# Recognizing a Bacillus helix-turn-helix protein

A surface that mixes exposed nonpolar groups with polar ones sets a binder a double task: to cover the former closely while supplying partners for the latter. The target here, a helix-turn-helix domain-containing protein from Bacillus, presents such a surface, with aromatic, proline and methionine side chains among serines and lysines. All structures and binding effects described are calculated, and only experiment could confirm them.

Target sequence: MSFGSYIKEKRIEKKLSLREAARLSEMSHPYLSQLENGKNSKPSIEIIQKLSKGLGIPNGSLMMAAGYINDPFEYSTNQKKAAEISNIVNASQEDTFNLFKLLNTDVNLYYKDKLLTNEEKEKIKIMLHTLLE

Starting 76-residue minibinder: SEEDDAGLSPSERAERKEARKRLAYYIRFVKEKLAKMGDPKIYARAIKTLKDNPHLTDFFPPDDVLNILIAYVRKQ

Each design makes one change to the binder and is compared with the parent, the best design up to that point.

## 1. His55Pro

His55, in the binder's fourth helix, rests against target Ser76 and Lys80. Proline here is predicted to boost binding, and this design becomes the parent. Pro55 keeps those neighbors and adds target Thr77, while binder Phe60 reaches target Ile69 and binder Asp63 loses its salt bridge to target Lys10. The rigid ring may help seat the helix.

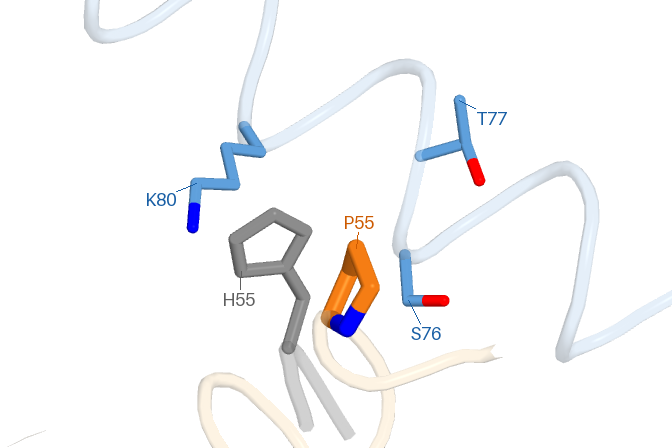
His55Pro beside target Ser76, Thr77 and Lys80, with the old side chain gray, the new one orange and target residues blue. These views use one predicted model apiece and draw its polar contacts as dashes; a bond that most other predictions lack is treated as absent in the text.

## 2. Leu56Met

The next binder residue, Leu56, lies against target Pro72 and Phe73. With methionine the ranking is essentially unchanged, so leucine stays. Met56 covers the same residues, suggesting that either nonpolar shape can serve.

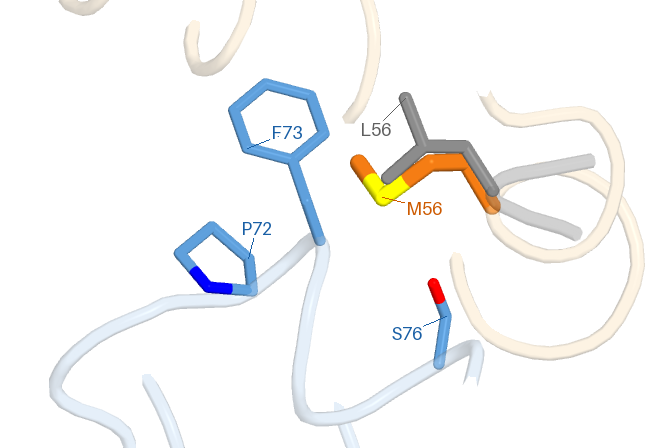
Leu56Met with target Pro72, Phe73 and Ser76.

## 3. Glu12Arg

Glu12, in the binder's second helix, forms a salt bridge with target Lys101. Reversing its charge leaves predicted binding about the same, and the parent stands. Arg12 finds no lasting partner, so the original ion pair appears to contribute little.

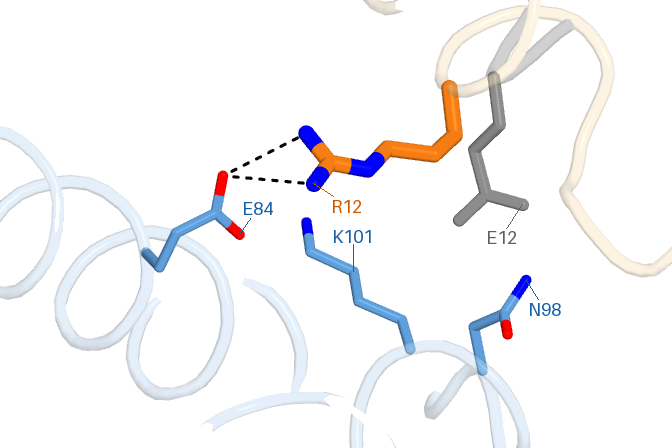
Glu12Arg with target Glu84, Asn98 and Lys101.

## 4. Leu56Arg

Arginine now replaces the binder leucine that covers target Pro72 and Phe73. The design ranks far lower and is discarded. No reliable bound arrangement emerges, so its contacts are unknown. Since methionine is tolerated, the likely difficulty is forcing a charged group against a nonpolar patch.

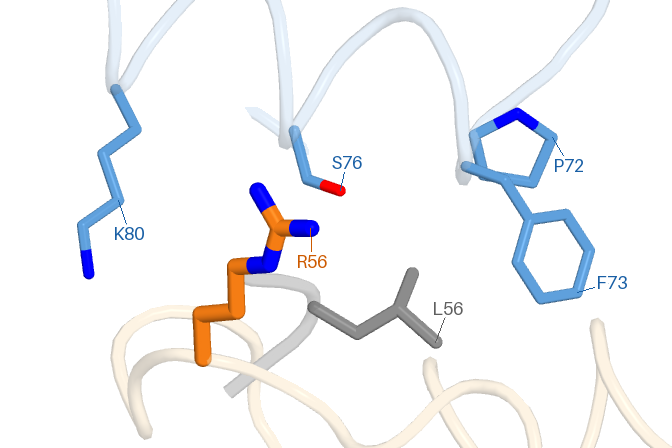
Leu56Arg, overlaid on the parent's pose, with target Pro72, Phe73, Ser76 and Lys80.

## 5. Pro61Thr

Pro61, in the loop after the binder's fourth helix, touches target Pro58. Threonine is predicted to boost binding greatly, making this the new parent. Thr61 retains that contact, and its backbone hydrogen-bonds to target Ser61. Binder Phe59 gains main-chain hydrogen bonds with target Gly60 and Ser61 and meets target Tyr75, although binder Pro55 leaves target Thr77. Proline lacks an amide hydrogen and restricts the backbone, so removing it probably both supplies a donor and lets the loop settle.

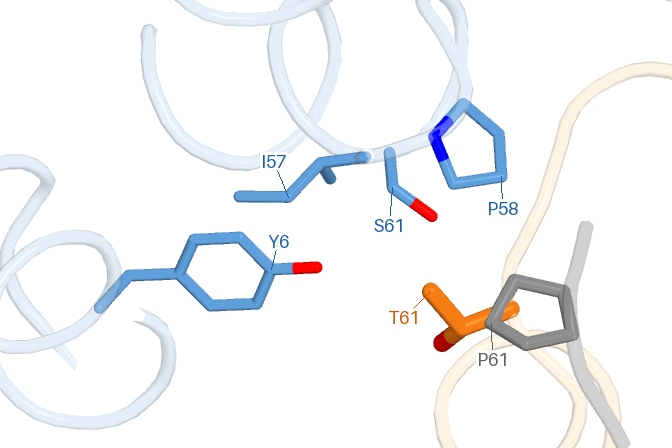
Pro61Thr with target Tyr6, Ile57, Pro58 and Ser61.

## 6. Phe60Tyr

In the same binder loop, Phe60 nestles among target Gly60, Ser61, Met64, Ile69, Pro72 and Tyr75. Tyrosine ranks level with the parent and is not adopted. Its hydroxyl can account for a new hydrogen bond to the backbone of target Pro72, but its contacts with target Ser61 and Tyr75 lapse. Gain and loss may cancel.

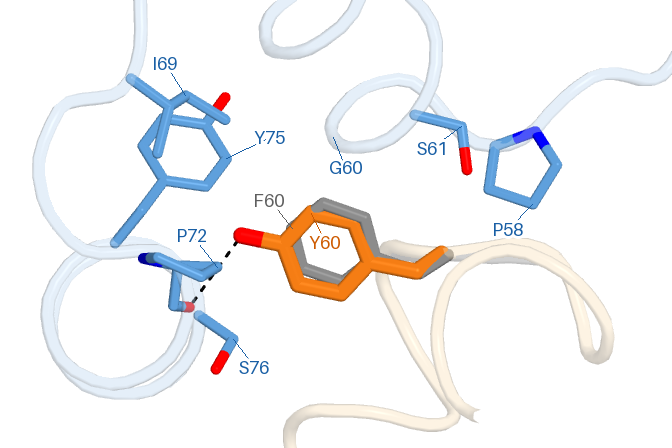
Phe60Tyr with target Pro58, Gly60, Ser61, Ile69, Pro72, Tyr75 and Ser76.

## 7. Asp58Gln

Asp58, in the binder's fourth helix, pairs with the charge of target Lys80. Neutral glutamine makes no appreciable difference to the ranking, and aspartate remains. Gln58 only grazes target Pro58 and Lys80, while binder Leu8 meets target Phe100. This salt bridge, too, seems dispensable.

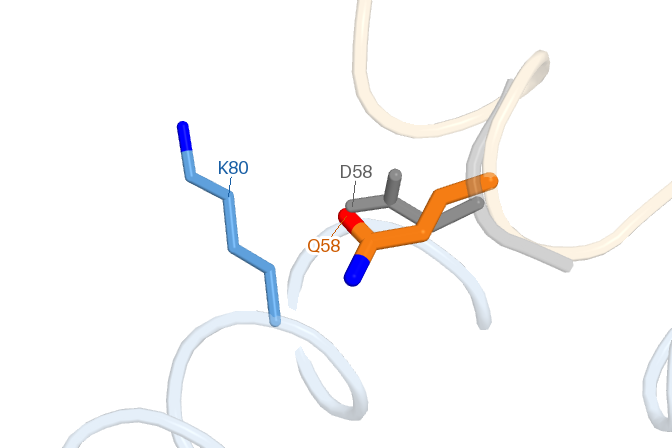
Asp58Gln with target Lys80.

## 8. Phe60Leu

Leucine replaces the binder ring lodged among target Gly60, Ser61, Met64, Ile69, Pro72 and Tyr75. The change is predicted to diminish binding sharply and is dropped. Leu60 reaches only target Gly60 and Ser61. Though nonpolar, it is apparently too short to fill the space the ring occupies.

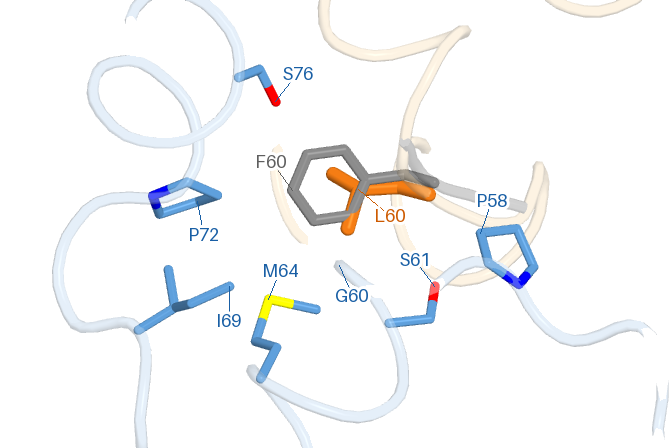
Phe60Leu with target Pro58, Gly60, Ser61, Met64, Ile69, Pro72 and Ser76.

## 9. Asp64Gly

Asp64, in the binder's fifth helix, hydrogen-bonds to target Tyr6 and Ser61 and lies against target Tyr6 and Met64. The glycine design ranks lower, so the parent is kept. Gly64 makes no persistent contact, and a returning salt bridge between binder Asp63 and target Lys10 does not compensate. Losing the carboxylate's hydrogen bonds is the probable cost.

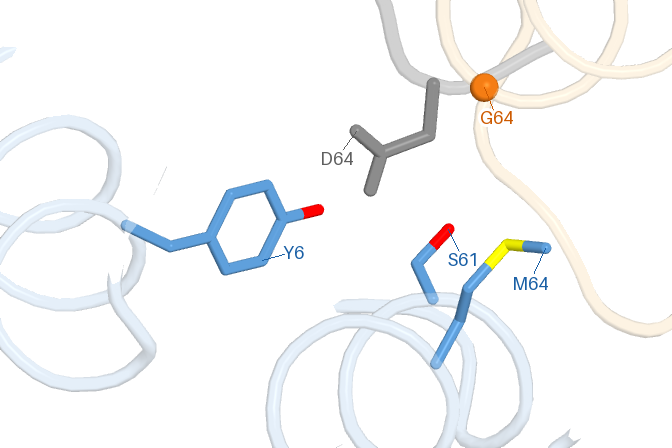
Asp64Gly with target Tyr6, Ser61 and Met64.

## 10. Phe60Met

Methionine is tried in place of binder Phe60, whose ring spans the target from Gly60 and Ser61 to Pro72 and Tyr75. A steep fall in rank rules it out. The model cannot place this binder with confidence, leaving no contacts to interpret. Taken with leucine and tyrosine, the result suggests a need for a broad aromatic ring.

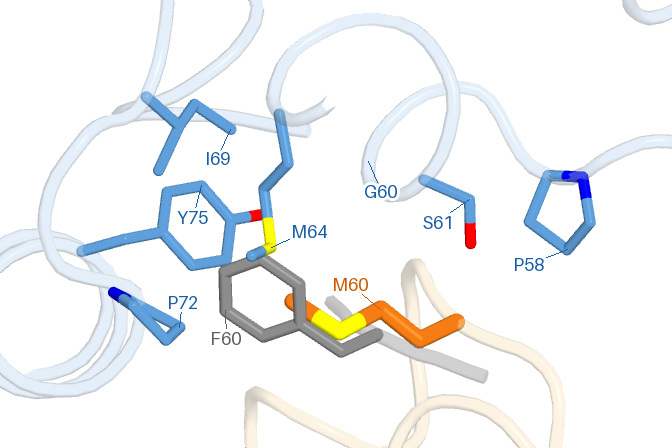
Phe60Met with target Pro58, Gly60, Ser61, Met64, Ile69, Pro72 and Tyr75.

## 11. Tyr72Glu

Tyr72, in the binder's fifth helix, leans on target Phe73. Glutamate neither raises nor lowers the rank noticeably, and tyrosine is retained. Glu72 still touches the target ring, perhaps through its methylene groups, with the charge facing water.

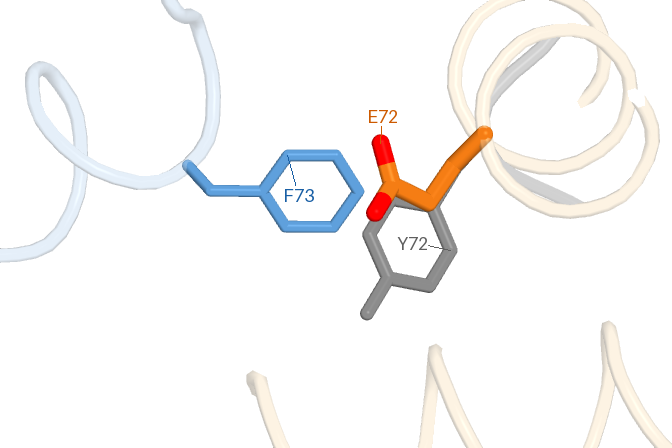
Tyr72Glu with target Phe73.

## 12. Thr61His

Binder Thr61 contacts target Pro58 and bonds through its backbone to target Ser61. With histidine, predicted binding holds steady, and the parent is unchanged. His61 preserves both interactions and also touches target Lys10, which again pairs with binder Asp63. That such different side chains rank alike points to the backbone as the important part.

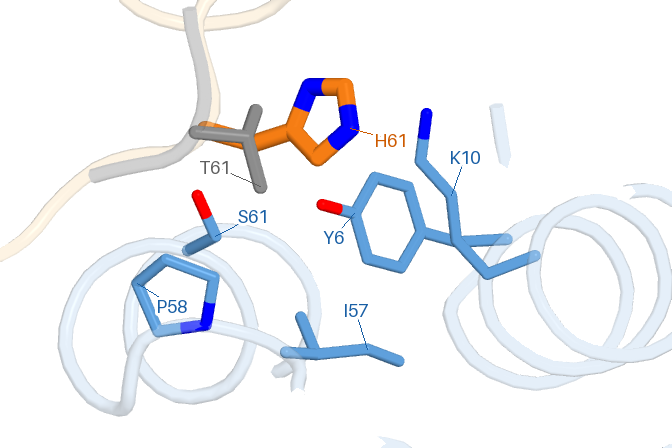
Thr61His with target Tyr6, Lys10, Ile57, Pro58 and Ser61.

## 13. Asp64Glu

This change lengthens by one methylene the binder carboxylate that engages target Tyr6 and Ser61. It is predicted to diminish binding severely and is not kept. Glu64 still hydrogen-bonds to both, but binder Phe60 loses touch with target Ser61, and the backbone bond from binder Thr61 to that serine disappears. The extra length probably displaces the loop, which would explain why it costs more than having no side chain.

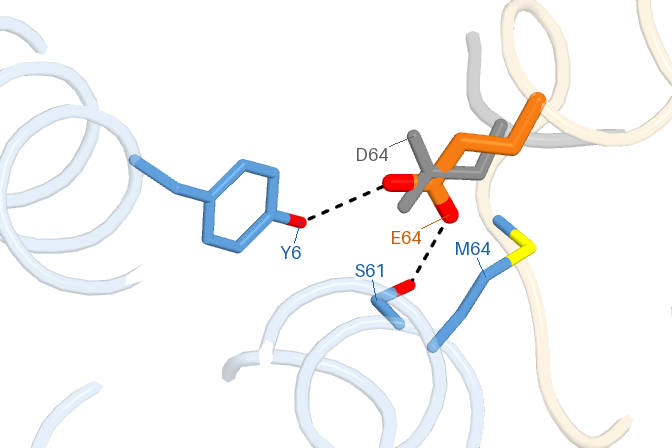
Asp64Glu with target Tyr6, Ser61 and Met64.

## 14. Leu8Ile

Leu8, in a loop near the binder's amino terminus, only brushes target Asn98. Its isomer isoleucine earns a comparable rank and is not carried forward. Ile8 lies against target Phe100, a contact that seems to add little.

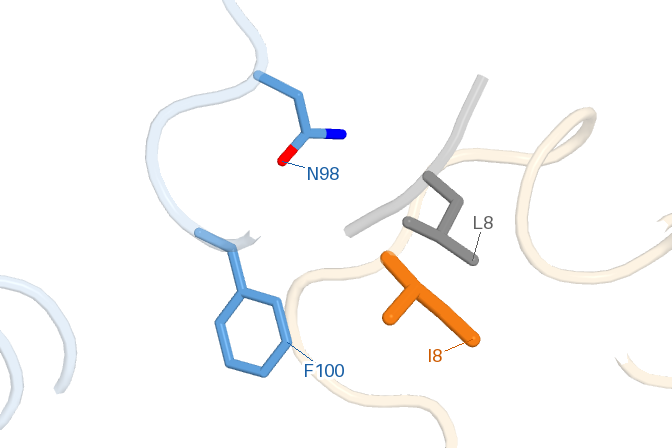
Leu8Ile with target Asn98 and Phe100.

## 15. Asp64Asn

Asparagine keeps the size of binder Asp64, the partner of target Tyr6 and Ser61, but removes its charge. This design ranks below the parent, which stays. Asn64 holds on to target Ser61 and Met64 but loses Tyr6. An amide is likely a poorer acceptor for these hydroxyls than a carboxylate.

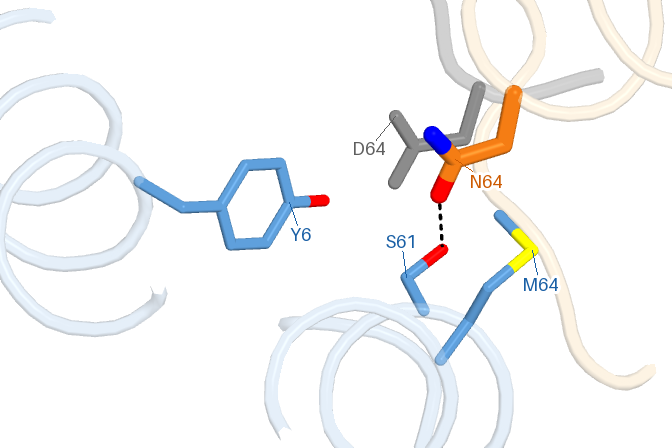
Asp64Asn with target Tyr6, Ser61 and Met64.

## 16. Arg16Lys

Arg16, in the binder's second helix, has no consistent contact with the target. Lysine leaves the ranking much as it is, and arginine stays. Lys16 is equally unengaged, so the charge-preserving swap has little to disturb.

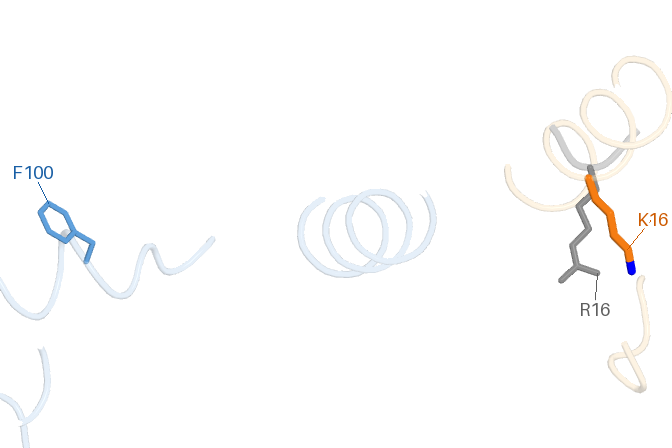
Arg16Lys with target Phe100.

## What the target asks of a binder

The best design carries His55Pro and Pro61Thr. It ranks far higher than the start, and its interface is modelled with confidence.

Final sequence: SEEDDAGLSPSERAERKEARKRLAYYIRFVKEKLAKMGDPKIYARAIKTLKDNPPLTDFFTPDDVLNILIAYVRKQ

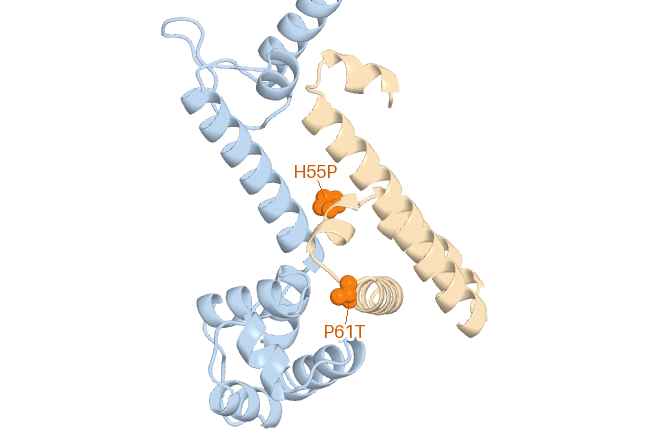
The final complex, with the target pale blue, the binder pale orange and the side chains that differ from the start as orange spheres.

The predictions favor an interface centered on binder residues 59 to 64. Position 60 needs an aromatic ring, phenylalanine or tyrosine, reaching target Met64, Ile69 and Pro72. Position 61 suits a residue with a free backbone amide, such as threonine or histidine, so that the loop can hydrogen-bond to target Gly60 and Ser61. Position 64 is best served by the short carboxylate of aspartate, facing target Tyr6 and Ser61. Nearby, proline is preferred to histidine at binder position 55, and position 56 calls for a nonpolar side chain over target Pro72 and Phe73.

Binder positions 8, 12, 16, 58 and 72 tolerate the changes tried, even when a salt bridge is lost. The choices to avoid in the binder are arginine at 56, leucine or methionine at 60, proline at 61, and glycine, asparagine or especially glutamate at 64.